User: The target is a DUF7768 domain-containing protein from Bacillus selenitireducens, or possibly one domain of it.

Target sequence: MKINKFNQSGCYDPTPYEAFQNIDKEPAPLKGQVYIICQDVTEQEIYDIRAERFIRFALEKNKLPLLPRLNFRSFSESLDDQDELMLKRIRRSFMAQADEVWVFGKSISEEMMQDIRMARSKGKPIYHLTTTCEWLKGGVSHG

Starting binder: SLSPEEREIQAQIRASRKTIAELQKALSSPKHQKLLRALERYLSQIQSGEVDDKAEAMELVISVLQRLQAEAARQ

Backbone model:
């Protein structure tokens, strides 16, 4: 009858056992990769803060965010024609890796539209959000 | 004359510039000063119409200023 269980009360109490097992486990891997489409901003500091918002939101959803412009801009303050070509290569590579695409903002620039067209051509699901990370419509891009 | 939305944007720009000036006195680190200067430049772009959506741009500015105000209050 008793077992309570041994002053640890834990012989049949799964809580301590479950807590111990959880301590030993690694965090689950991210569930997939998401290509982030958002407006460019000329002020790097402002772009970085908005990007941080979108990155945190994606990680909250257990997704690996792909932001091509963030990776490239860490090397250059301005873009010449060769820099633009390199950025285009990064965009293509990230789009190929992405499982889905998230578009932040109601205003769609031509550069954003180019990314949306690329996503459509590769059959990627496209989701639209506000810049405050509120879902607008599921699975359909508007261009 | 300005639409109600445009009047609100201009009011937000004026209030944001005042907040930036106050934060420049309260937050002395070079990183904070660099960010506050970037926000001033961005507000000028919003005011001159160099952004596609002024309301979205102002939401970002106000959001960043609120974070900086909270940082200043913790100091």
């Amino acid at each position: 009858m008793k077992i309570n269980k041994f002053n640890q009360s834990g012989c049949y109490d799964p809580t301590p056992y479950e807590a111990f097992q959880n301590i030993d486990k690694e965090p689950a891997p991210l569930k997939g990769q998401v290509y982030i489409i958002c407006q460019d901003v000329t002020e790097q500091e402002i772009y970085d803060i908005r990007a941080e918002r979108f990155i945190r939101f994606a990680l909250e959803k257990n997704k690996l965010p792909l932001l091509p412009r963030l990776n490239f801009r860490s090397f250059s303050e301005s873009l010449d024609d060769q820099d633009e070509l390199m950025l285009k290569r990064i965009r293509r590579s990230f789009m190929a890796q992405a499982d889905e695409v998230w578009v932040f903002g109601k205003s769609i620039s031509e550069e954003m539209m180019q990314d949306i067209r690329m996503a459509r051509s590769k059959g990627k699901p496209i989701y639209h959000l506000t810049t405050t990370c509120e879902w607008l419509k599921g699975g359909v891009s508007h261009g | 004359s300005l639409s109600p939305e445009e009047r609100e944007i201009q009011a937000q720009i004026r209030a944001s510039r005042k907040t930036i000036a106050e934060l420049q006195k309260a937050l002395s680190s070079p990183k904070h000063q660099k960010l506050l200067r970037a926000l001033e430049r961005y507000l000028s772009q919003i005011q001159s119409g160099e952004v596609d959506d002024k309301a979205e741009a102002m939401e970002l500015v106000i959001s960043v200023l609120q974070r900086l105000q909270a940082e200043a209050a913790r100091q």

How does this 75-residue minibinder sit?

Advisor: All structures and binding outcomes here come from prediction, not from experiment. The binder uses helices 2 and 3 and the loop between them. Its L35, L39, Y42, L60 and V64 cover a hydrophobic patch formed by target I46 and I49. Around it, binder K34, R41, E59 and R67 form salt bridges with target E45, E43, R53 and E52, respectively. This design is the running best until a mutant outranks it.

User: What happens with L35→F and L60→I together?

Advisor: The mutant ranks far worse, with no reliable placement on the target. In the running best, L35 in helix 2 rests on target I49, and L60 in helix 3 on target I46 and R50. A bulky ring or a β-branched side chain might fit poorly there, but their effects cannot be separated.

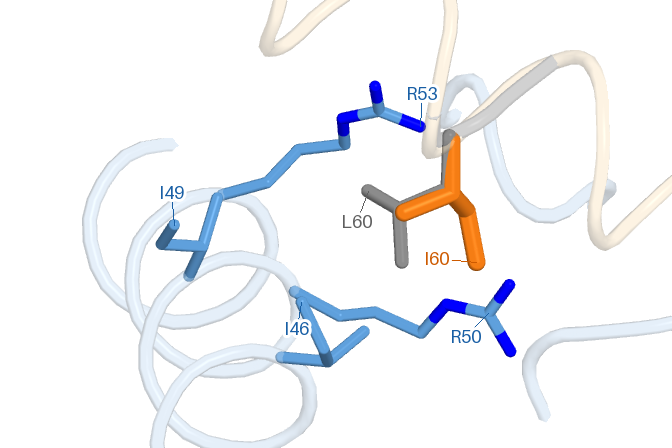
L60→I overlaid on the earlier pose near target I46, I49, R50 and R53, with the old side chain gray, the new one orange and target residues blue. Here and below, any dashes link polar atoms that lie close in one sampled model; some don't hold up in repeat predictions, and the text doesn't count them.

User: And R41→K in helix 2?

Advisor: It is predicted to be neutral, so the running best stands. Lysine keeps arginine's packing and salt bridge with target E43, suggesting that either long, positive side chain serves.

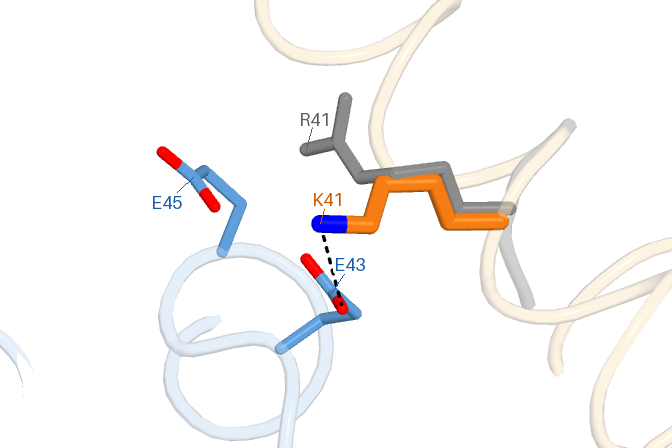
R41→K beside target E43 and E45.

User: What about L39→I with L60→V?

Advisor: The calculation strongly disfavors the pair and gives no dependable pose. Both leucines touch target I46, L39 from helix 2, and L60 also meets target R50. The replacements remain hydrophobic but branch nearer the backbone, so shape may matter at one or both sites.

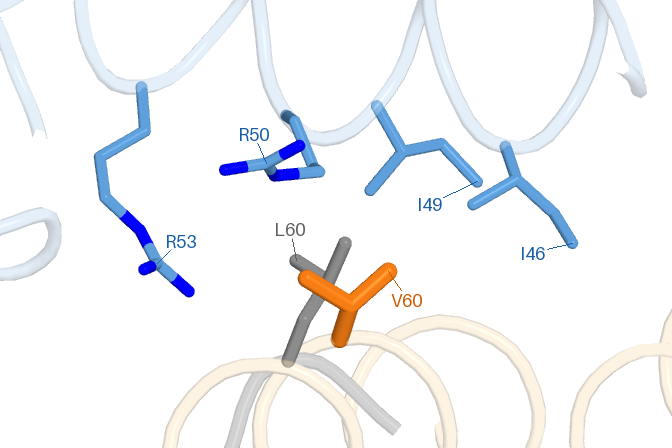
L60→V near target I46, I49, R50 and R53.

User: How does E59→S in helix 3 fare?

Advisor: It ranks worse. Glutamate pairs with target R53 and leans on target T132, while the short, uncharged serine hardly reaches either. Binder D52 gains contact with target S107, but binder L35 leaves target I49. The missing salt bridge is a likely cost.

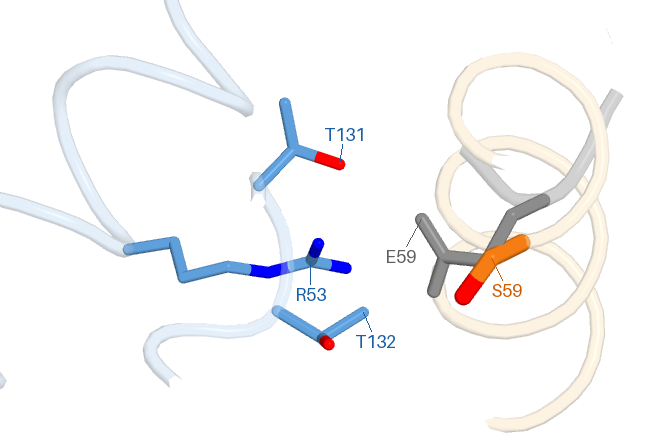
E59→S with target R53, T131 and T132.

User: What does L60→F do?

Advisor: It is predicted to impair binding. The ring keeps leucine's contacts with target I46 and R50 and adds target I49 and R53. The added contacts do not explain the decline, though the ring may be too bulky to settle well.

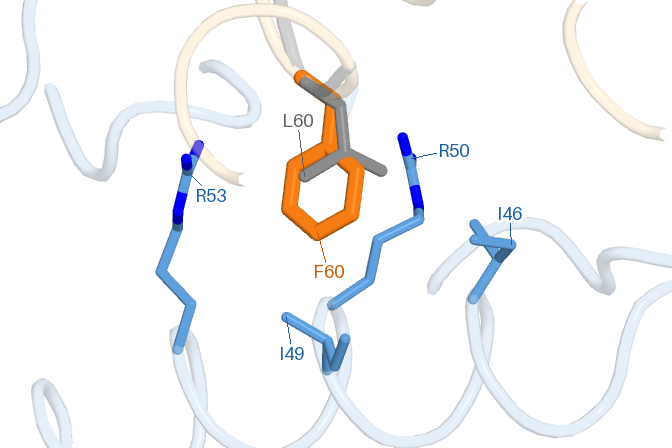
L60→F among target I46, I49, R50 and R53, with the old binder overlaid on the new pose.

User: And E56→L with A57→S, both in helix 3?

Advisor: Together they are predicted to be highly deleterious, leaving the pose uncertain. E56 hydrogen-bonds to the backbone of target K106 and touches target T131, whereas A57 only grazes target R50. Leucine's side chain cannot make that bond, a plausible cause, although serine may contribute.

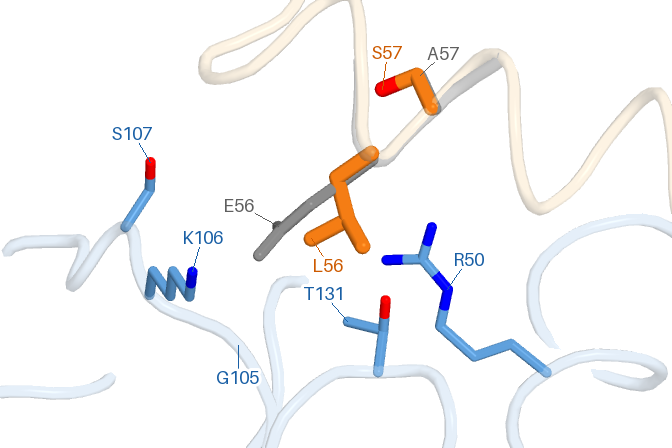
E56→L and A57→S overlaid on the earlier pose near target R50, K106 and T131.

User: What about L35→A?

Advisor: This is predicted to destabilize the complex severely, and no trustworthy pose emerges. Alanine is probably too short to cover target I49 as leucine does.

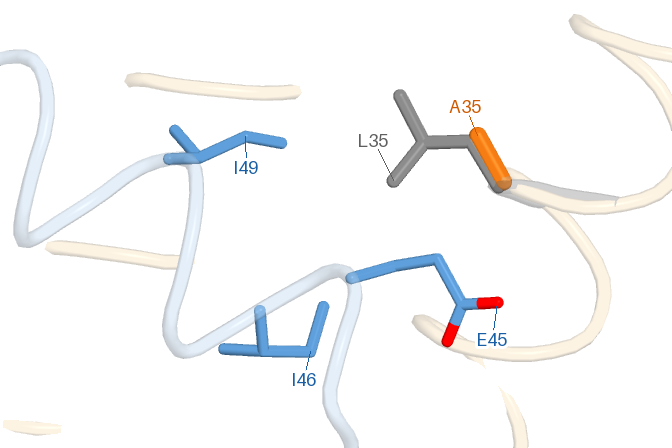
L35→A overlaid on the earlier pose beside target E45, I46 and I49.

User: How does E59→Y compare?

Advisor: It ranks far below the running best. Tyrosine gives up the salt bridge and the contact with target T132, only brushing target R53. Hydrogen bonds also rearrange: binder D52 switches from target Q39 to S107, binder E56 from the target K106 backbone to T131, and binder Q45 loses target E43. Like serine, tyrosine lacks the charge that seems to suit this spot.

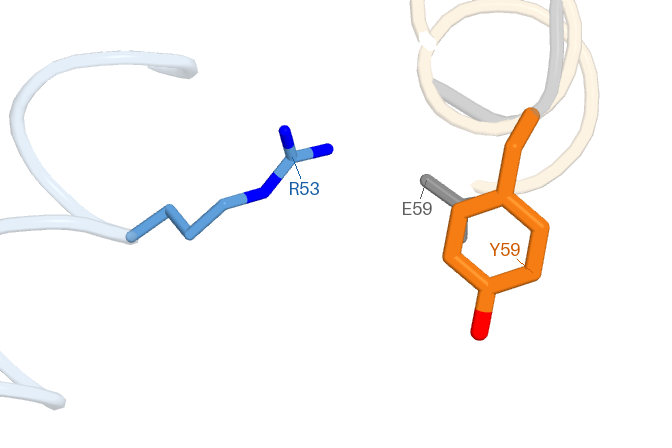
E59→Y beside target R53, with the old binder overlaid on the new pose.

User: And Y42→E in helix 2?

Advisor: Predicted binding is greatly impaired, with no convincing placement. Tyrosine's ring lies against target I46. Glutamate would put a charge by that hydrophobic surface and near acidic target E43, both plausibly unfavorable.

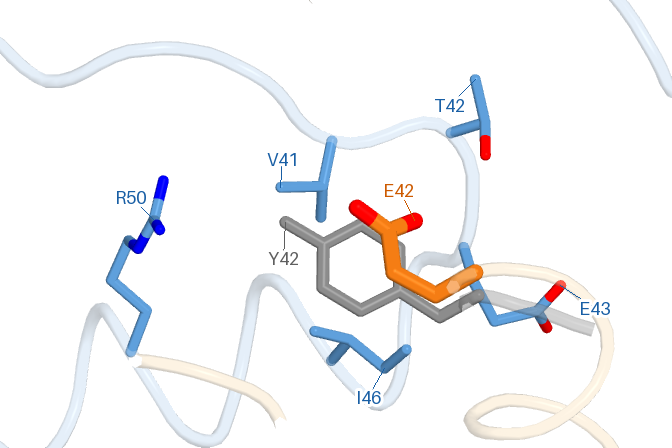
Y42→E near target V41, T42, E43, I46 and R50.

User: What if K34→R in helix 2 accompanies Y42→V?

Advisor: The mutant is heavily disfavored by the calculation. Arginine retains lysine's salt bridge with target E45 and adds one with target E43, but valine loses tyrosine's hold on target I46. Neighbors shift too, with binder A38 moving from target E45 to E43 and binder Q45 losing its bond to target E43. Removing the ring is the likelier cause, though neither substitution is tested alone.

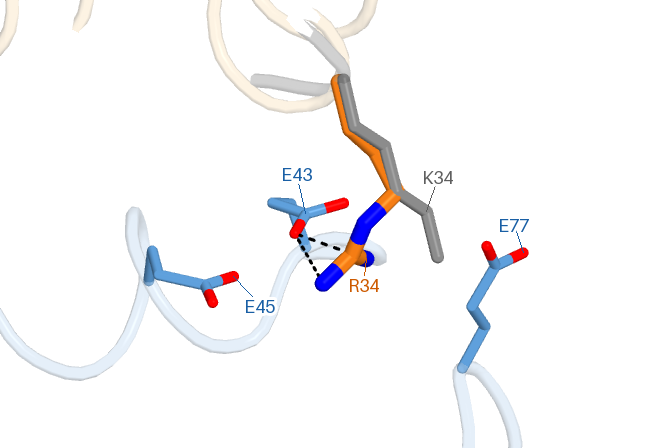
K34→R with target E43, E45 and E77, with the old binder overlaid on the new pose.

User: What does A38→E do?

Advisor: It is predicted to be very deleterious, and the pose becomes unreliable. This helix 2 alanine sits against target E45, so a larger, negative side chain probably brings both crowding and repulsion.

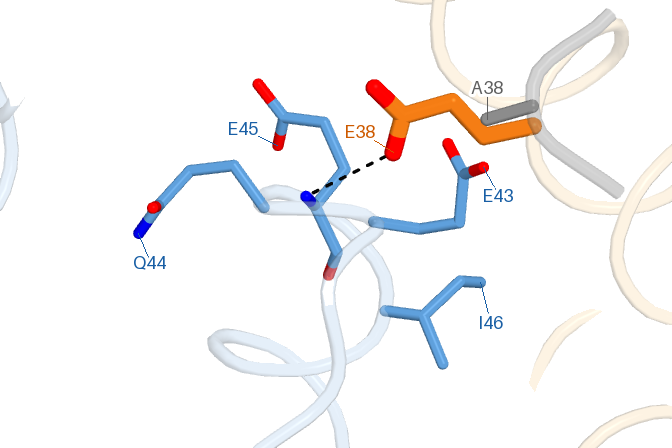
A38→E near target E43, Q44, E45 and I46.

User: And D52→N in the loop?

Advisor: It ranks better and becomes the running best. Aspartate touches and hydrogen-bonds to target Q39. Asparagine still touches that residue, also meets target S107 and S109, and bonds instead to the target S107 backbone. Its amide can donate a hydrogen bond, which may explain the fit. Binder D53 and E56 also gain contacts with target S107 and G105, respectively.

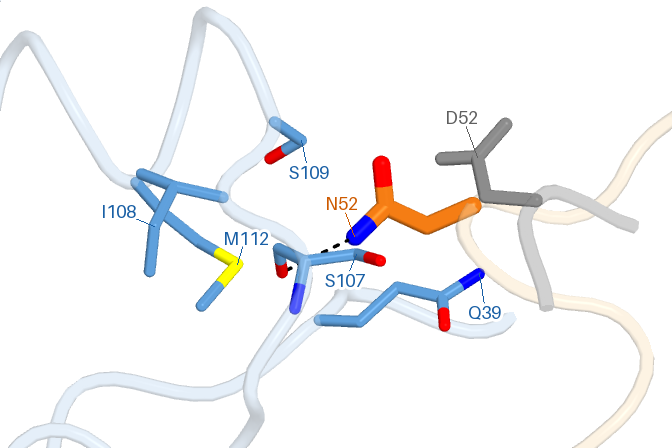
D52→N with target Q39, S107, S109 and M112.

User: With N52 in place, how does L60→F fare?

Advisor: Here it ranks far worse. Leucine in this design rests on target R50, and the ring extends to target I49 and R53. Meanwhile binder E59 loses its salt bridge with target R53 and its contact with target T132. The ring may disturb its neighbor, although the earlier L60→F mutant declines without that loss.

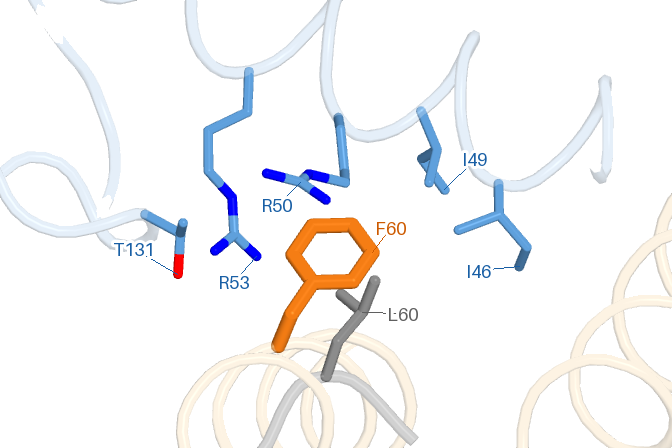
L60→F among target I46, I49, R50, R53 and T131.

User: What about V64→I with R74→A, both in helix 3?

Advisor: The pair is predicted to improve binding greatly, and both substitutions join N52 in the running best. Valine touches target I49, while the larger isoleucine reaches target I46 too, as binder A38 now does. Position 74 has no lasting target contact with either residue. Fuller coverage of the patch is a plausible reason, but the gain belongs to the pair.

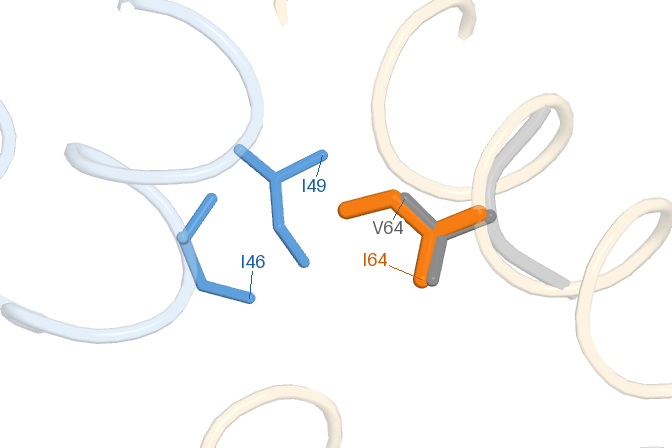
V64→I against target I46 and I49.

User: And K34→D with I64→V?

Advisor: That combination is predicted to destabilize the complex sharply. Aspartate loses lysine's packing and salt bridge with target E45, and valine keeps target I49 but gives up I46. Binder Q45 also loses its bond to target E43, while binder E56 gains a backbone hydrogen bond with target R50. Either substitution could be responsible.

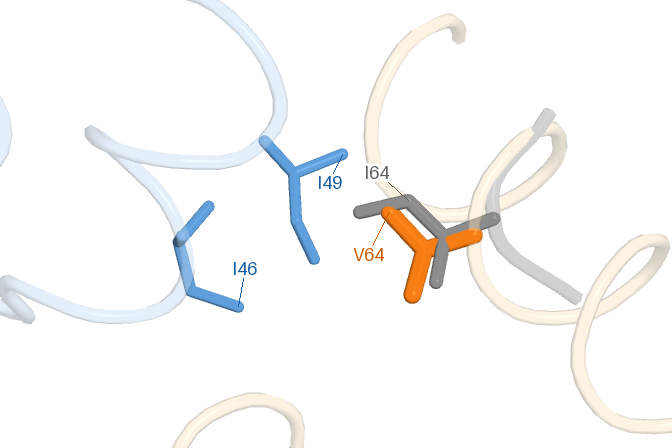
I64→V beside target I46 and I49.

User: What does E59→Y do in this background?

Advisor: The calculation strongly disfavors it. Tyrosine keeps contact with target T132 but cannot form the salt bridge with target R53. Binder E56 also loses target G105 and its bond to the target K106 backbone. This again suggests that glutamate helps anchor this edge.

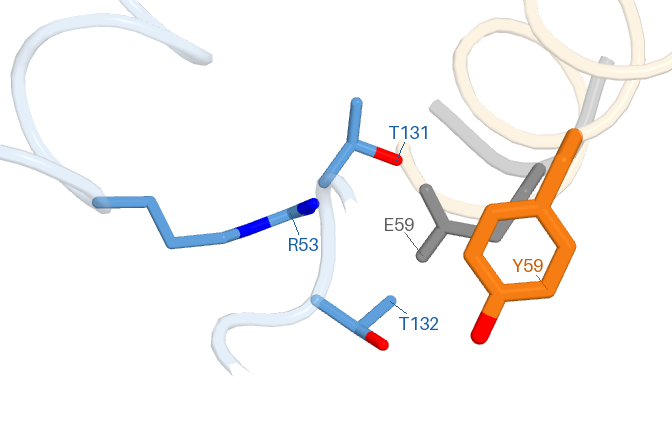
E59→Y with target R53, T131 and T132.

User: Which design is best overall?

Advisor: The one carrying D52→N, V64→I and R74→A. It ranks far better than the start, and its interface is predicted with confidence.

Final binder: SLSPEEREIQAQIRASRKTIAELQKALSSPKHQKLLRALERYLSQIQSGEVNDKAEAMELVISILQRLQAEAAAQ

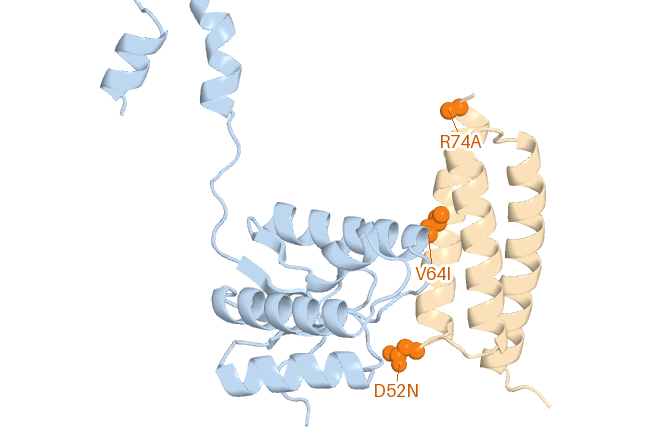
The final complex, with the target pale blue, the binder pale orange and the side chains that differ from the start as orange spheres.

User: What does this target want from a binder?

Advisor: The predictions favor closely fitted hydrophobic cover over target I46 and I49, supplied by binder L35, L39, Y42, L60 and I64, with a small A38 alongside. The evidence for L39 and I64 comes only from paired substitutions.

Around that patch, they favor complementary charges: lysine at binder 34 facing target E45, arginine or lysine at 41 facing target E43, and glutamate at 59 facing target R53. At the target loop, the preferred design uses binder N52 and E56 to hydrogen-bond to the backbone of target S107 and K106, respectively.

The calculation argues against acidic residues at binder 38 or 42, alanine at 35, phenylalanine at 60, and serine or tyrosine at 59. Mutants with aspartate at 34, leucine at 56, or β-branched residues at 39, 42 or 60 also rank poorly, though each carries another substitution.